Substitutions in a minibinder against a Bacteroidota HEAT repeat protein

The target is a HEAT repeat domain-containing protein from Bacteroidota, possibly a single domain of it. The site spans several helices and their adjoining loops, and mixes aliphatic and aromatic side chains with acidic and basic ones.

Target sequence: MTQIEKDTILDFASSDISLNEFYKKLPNYQNDNFILQKYLEAIKLKNKEYLSYLRLVPINNISLFEGINRELLCEKWHIENEDIVTLFQFTWNNNIENIPILLKAINNIPEYLQDEISKYSYIKKIIYAIGAQPQPESLLALEKLASETNDIKIKKLVLHQLEKRKELGRWEYEKNLESK

Starting binder, 94 residues: SEIVWELIEIETGQLDSDLTRNADFVSLRQVKDAVKEALSKLGVSLKDIYSFLEGNFIFVKVKGEIRLVVFRKGDRLIVYDVDTGITFTFKRIN

The predicted pose of the binder on its target:
């Protein structure tokens, strides 16, 4: 990644330039496939700095990057893990594959998050992201995790999510519609 | 044109995930003042703030980590702090 690319990405991310000004300076970045190829290059090189800049680049078709985010989530060579979990919580991509990869992440914590405070902050984000998934399998995954875990802190976080879903009633409604 | 957002509600607790469904279009420029107000009320420095767009969501990074998630639902702007669980709700007034 050139210094011009880095500088322009930061100017956009700090709101110093508009999206139109960003595309005027970096016209190839209007094409999400061009950005996807840069992600694949960063992954091949395991270049965490390169990845950190790419994650600030605006994307138009988020579904194109869902598989990349699932691949990156359990990778330990970068420091984007918490941010990727937050994307799974909020970007509503309705993909059932998100649930098993989020469950896998609980057991694949990168070294930079291994202190007790960071570890359980990260696990909390993961459990919240599982609870945010729209499929009824999210409820089943939380119930299974609560019953099988030997970690009282994880169990408390999961029980909180189960109580939240009961209060909202929304996922139970969608589960019932699908069974009919 | 500049959209003016007025803070109308501050809530605590986990954000309802259904609110994130079908979020409306939003731009970085249109939310800048609301983001600054939320960060100020959280006592967070406005230095080294970076934002990025993913779909109709804006993610605000403070010290290299996502701190706020910002999205619009109609005439409401939702600013959620991932650290504290505080939600700031703004209403468009123009």

All structures and outcomes described here are computational predictions, and none has been tested experimentally. Each variant is compared with the parent, meaning the best design up to that point. Substitutions always refer to the binder.

V69->M, in the binder's fourth strand, leaves predicted binding about the same. Valine rests against target F90, and the longer, flexible methionine keeps that hydrophobic contact. Binder V82 gains contact with the same ring while binder F59 loses it, which may amount to an even exchange. The parent keeps valine.

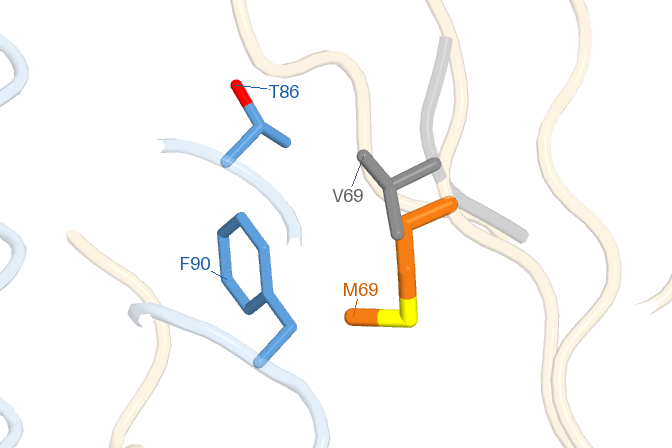
V69->M beside target T86 and F90, with the old side chain in gray, the new one in orange and target residues in blue. Only one of the repeated predictions is pictured each time, with dashes for its possible hydrogen bonds; some don't hold up in repeat predictions, and the text doesn't count them.

With V69->I, predicted affinity is essentially unchanged. Isoleucine, branched like valine but one carbon larger, still meets target F90. Binder F59 loses that ring, and binder E54 gains a salt bridge to target R55. The substitution is not retained.

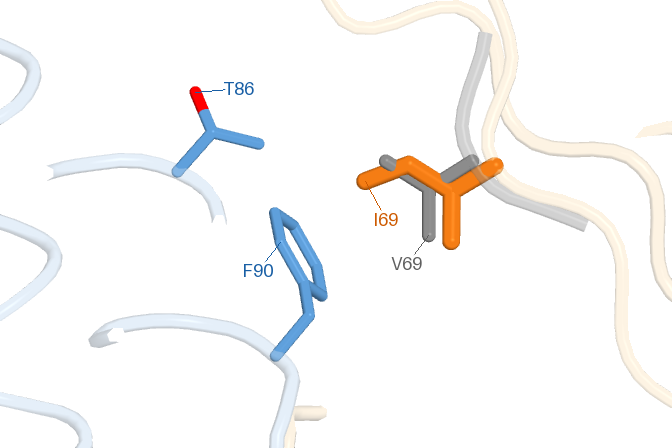
V69->I with target T86 and F90.

F59->N, in the third strand, makes little difference to the modelled interaction and is not kept. Phenylalanine lies against target L87, F90 and T91, whereas the small, polar asparagine has no steady partner. Binder E54 and I66 also lose some packing. New contacts from binder F52 and E54 to target R55 may compensate, but the contacts do not clearly explain this tolerance.

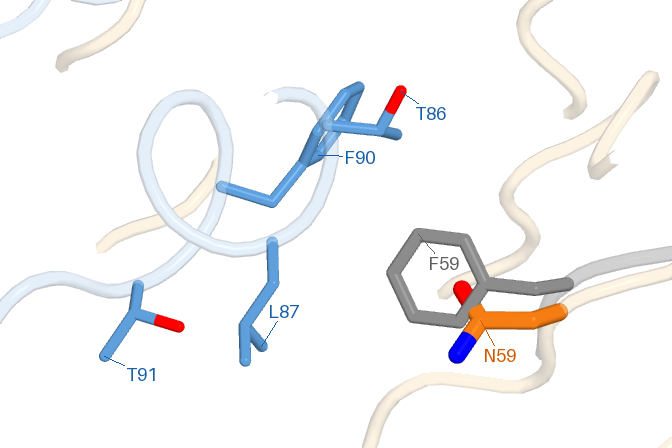
F59->N with target T86, L87, F90 and T91.

S51->L, in the second strand, gives neither a predicted gain nor a loss. Both residues form a backbone-to-backbone hydrogen bond with target A13, so the side chain probably matters little. Binder L53 loses its contact with target P58, and serine stays.

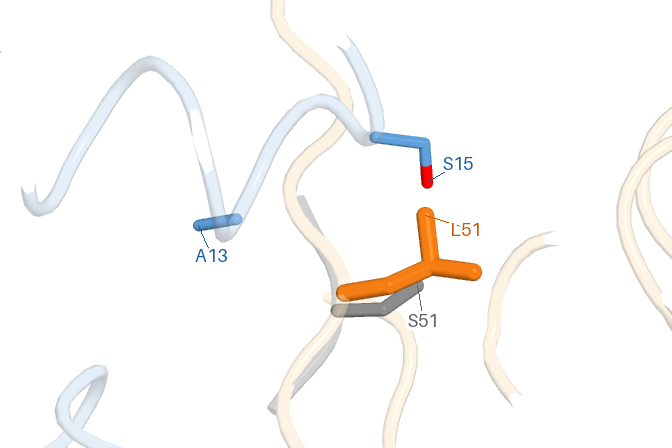
S51->L near target A13 and S15.

Predicted binding holds level with Y50->F, in the same strand. Either ring sits against target L10, A13 and S14, suggesting that the tyrosine hydroxyl is dispensable. Binder E54 pairs with target R55 and binder F71 reaches target F90, without evident benefit. The parent is retained.

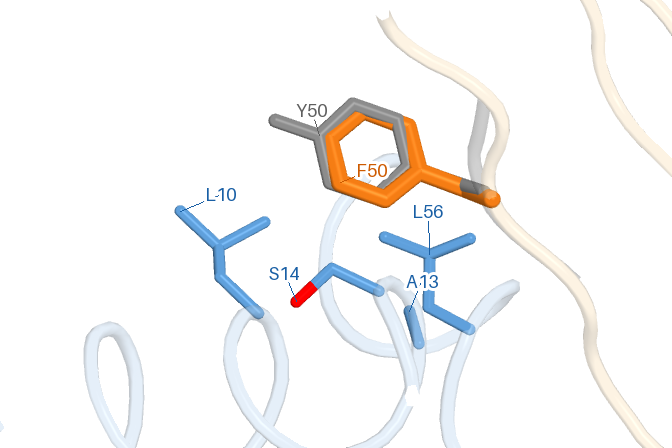
Y50->F with target L10, A13, S14 and L56.

D18->L, in a binder loop, has no appreciable effect on predicted affinity. Aspartate forms a salt bridge with target R170. Leucine gives up the charge pairing but lies against target R170 and W92, so nonpolar contact may replace what is lost. Aspartate remains.

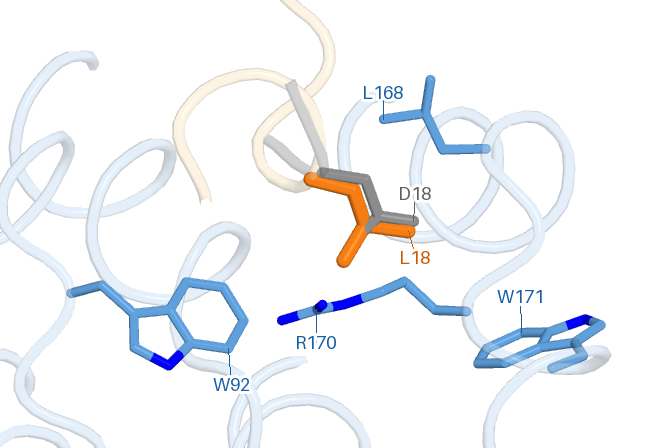
D18->L among target W92, L168, R170 and W171.

V69->Y makes the modelled interaction weaker and is discarded. Tyrosine keeps valine's contact with target F90 and adds a hydrogen bond to its backbone. Elsewhere, binder F57 and V82 gain contacts, while binder S17 loses target A132. The large ring may be hard to accommodate, although the contacts alone do not account for the loss.

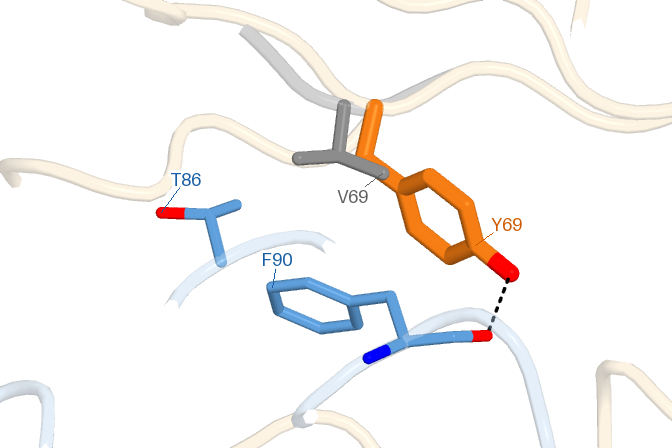
V69->Y beside target T86 and F90.

Q14->M, in a binder loop, leaves predicted affinity near that of the parent, which stands. Glutamine touches target Y128 and K164, hydrogen-bonding to target Q161 and, through its backbone, to K164. Methionine lacks these bonds and lies along target K164 and L168, where hydrophobic contact may offset them.

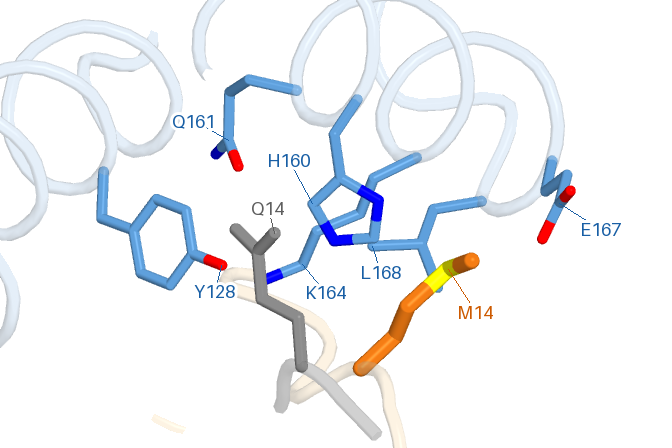
Q14->M with target Y128, Q161, K164 and L168.

For Q14->Y, predicted binding is also effectively unchanged. Tyrosine contacts target Q161, K164 and L168 without reproducing the glutamine hydrogen bonds. The position seems to accept either polar bonding or packing, and glutamine is kept.

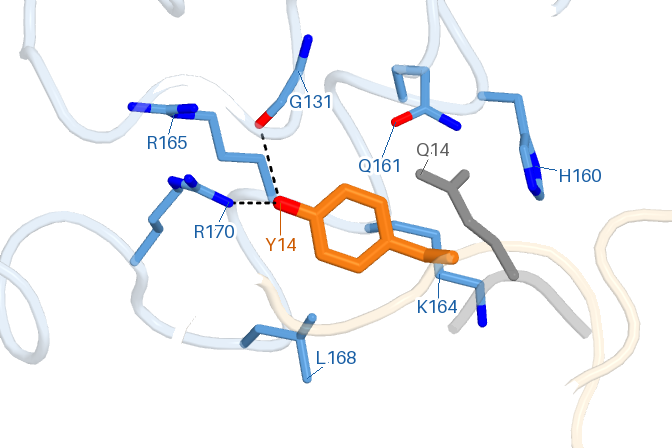
Q14->Y with target H160, Q161, K164 and L168.

G85->E, in the sixth strand, produces a large predicted gain. Glycine has no side chain and no steady contact with the target. Glutamate forms a salt bridge with target K124, and both hydrogen-bonds to and rests against target Y128. A carboxylate suits this pairing of an amine and a phenolic hydroxyl, which probably explains the gain even though binder L53 loses target P58. This variant becomes the parent.

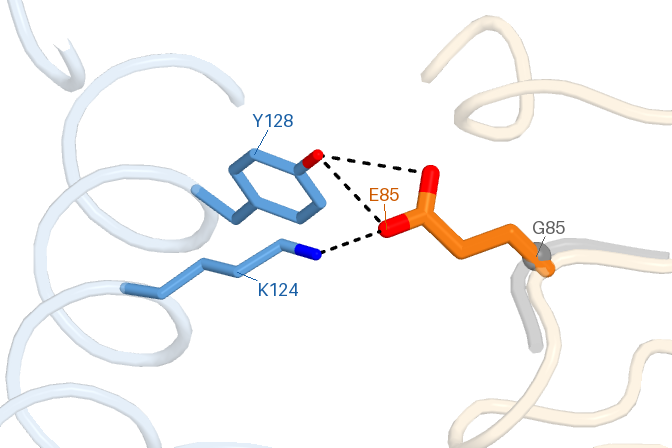
G85->E with target K124 and Y128.

On this background, V69->W lowers predicted affinity and is not carried forward. Tryptophan extends beyond target F90 to T86 and Q89, and binder L53 and E54 gain contacts. However, binder L15 loses target F90 and binder F52 loses target L87. Since methionine and isoleucine are tolerated and tyrosine is not, a plausible reading is that bulky aromatic rings here disturb the surrounding packing.

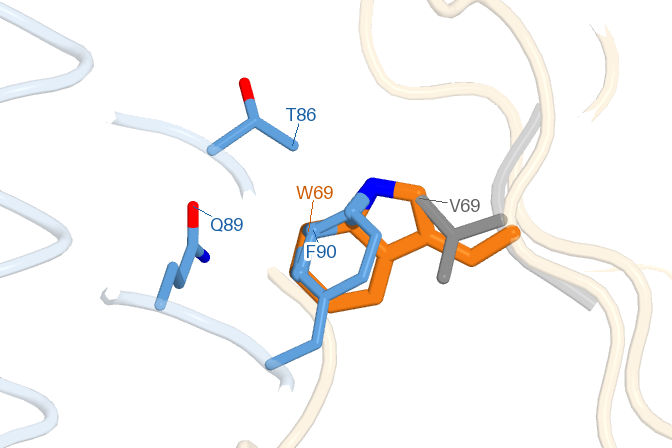
V69->W beside target T86, Q89 and F90.

D18->K leaves the modelled interaction about as strong as before. In this parent, aspartate only grazes target Y173, while lysine hydrogen-bonds to the backbone of target L168 and R170. These bonds apparently add little, and the parent stays.

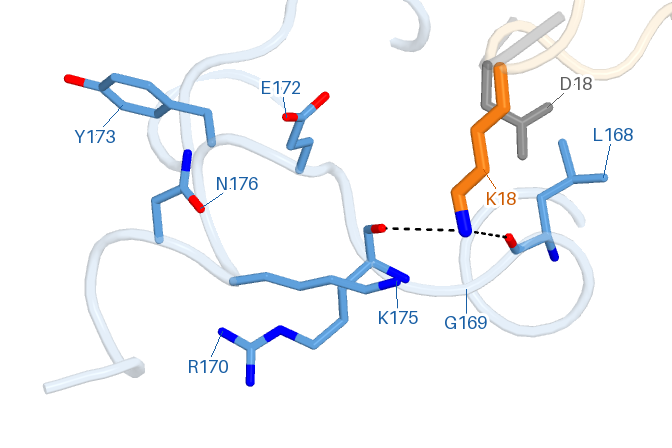
D18->K near target L168, R170 and Y173.

Predicted binding is improved by E65->K, in the fourth strand. Glutamate forms a salt bridge with target K125 but sits close to the like charge of target E82. Lysine reverses the arrangement, pairing with and lying against E82 while approaching K125. Binder K32 also gains target S15, and binder K61 is no longer close to the positive target R55. The acidic partner may be the more useful one here, perhaps because target D83 adds negative charge nearby. K65 joins E85 in the parent.

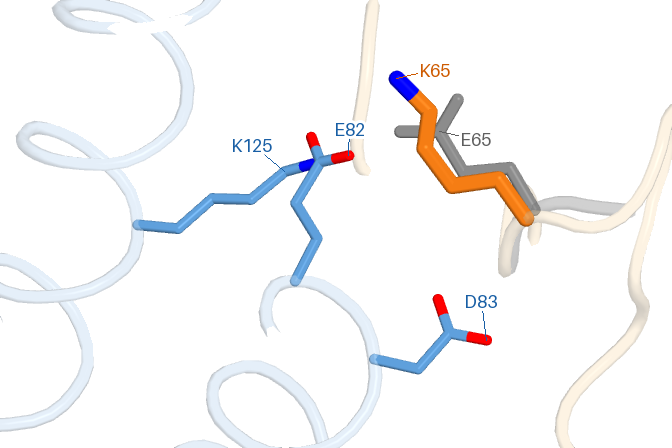
E65->K with target E82, D83 and K125.

D18->K, made on the updated parent, gives no clear change in predicted affinity. Here aspartate has its salt bridge to target R170, and lysine finds no steady partner. As with leucine, losing the bridge costs little, suggesting that it is peripheral. Aspartate is retained.

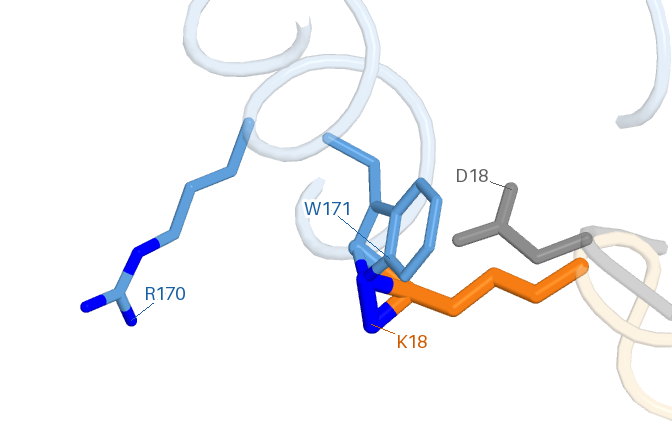
D18->K near target R170 and W171.

R29->Q, in the first helix, is neutral for predicted binding and is not adopted. Arginine touches target S18 and pairs with target E21, and glutamine does neither. Binder S17 gains a hydrogen bond to target R170 and binder R21 meets target W92. These may compensate, or the arginine may contribute little.

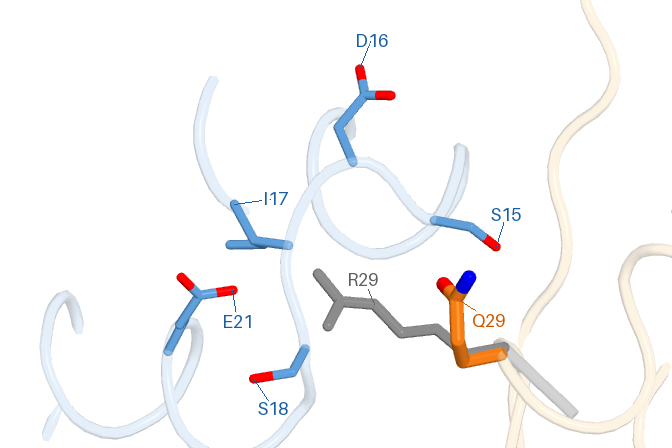
R29->Q with target S15, S18 and E21.

With Y50->L, the modelled interaction stays at much the same strength. Leucine preserves the contacts with target L10, A13 and S14 and adds target L56, so an aromatic ring appears unnecessary. Binder S17, T20 and R21 gain contacts while binder K32 loses target S15. The parent keeps tyrosine.

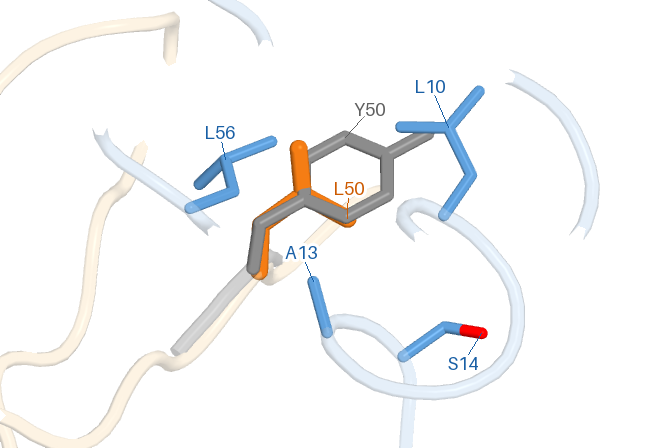
Y50->L with target L10, A13, S14 and L56.

E54->Y, in the second strand, gives higher predicted affinity. Glutamate places a charge among the hydrophobic target residues I59, I62 and L87. Tyrosine keeps these contacts, adds target T91 and hydrogen-bonds to target N69. Its ring probably suits the nonpolar surroundings better, while its hydroxyl still has a polar partner. Elsewhere, binder T20, R21 and L53 gain contacts with target F90, W92 and L19, respectively. The substitution is kept.

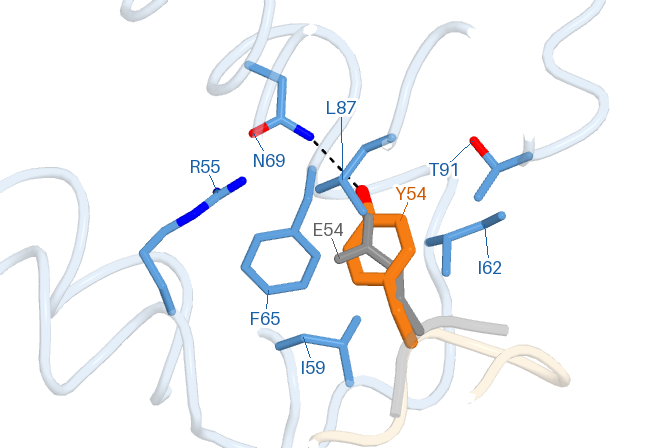
E54->Y among target I59, I62, N69, L87 and T91.

The best design overall is E54->Y + E65->K + G85->E. Its predicted binding is greatly improved over the start, and its interface is modelled with confidence.

Final binder sequence: SEIVWELIEIETGQLDSDLTRNADFVSLRQVKDAVKEALSKLGVSLKDIYSFLYGNFIFVKVKGKIRLVVFRKGDRLIVYDVDTEITFTFKRIN

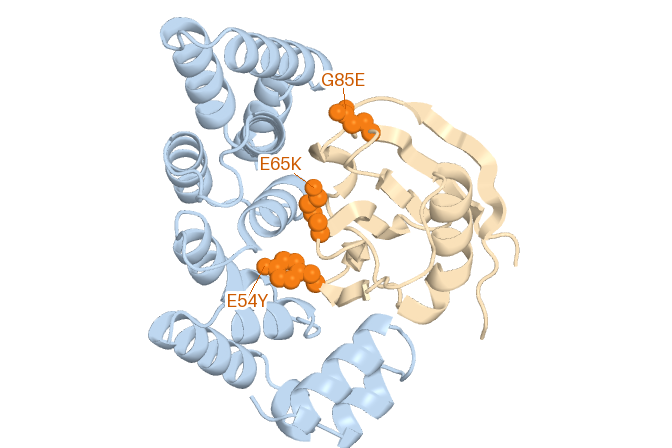
The final complex, with the target in pale blue, the binder in pale orange and the side chains from E54->Y + E65->K + G85->E as orange spheres.

The predictions favor a binder with glutamate at position 85 to engage target K124 and Y128, the largest single gain. They also favor lysine at 65 facing target E82, and tyrosine at 54 to cover target I59, I62 and L87 while reaching N69. In the final model, binder L15, F57, F59, V69, Y80 and V82 surround target F90, the second strand bonds to the backbone of target A13 and I59, and binder K61 pairs with target E80 and D83. Most of these supporting positions are not varied, so their individual importance is uncertain.

Binder position 69 is best kept to a nonaromatic hydrophobic side chain such as valine, isoleucine or methionine. Tyrosine and tryptophan are to be avoided there, since both reduce predicted binding despite making additional contacts. Position 50 accepts aromatic or aliphatic packing, and positions 14, 18, 29, 51 and 59 tolerate the substitutions examined without a predicted gain.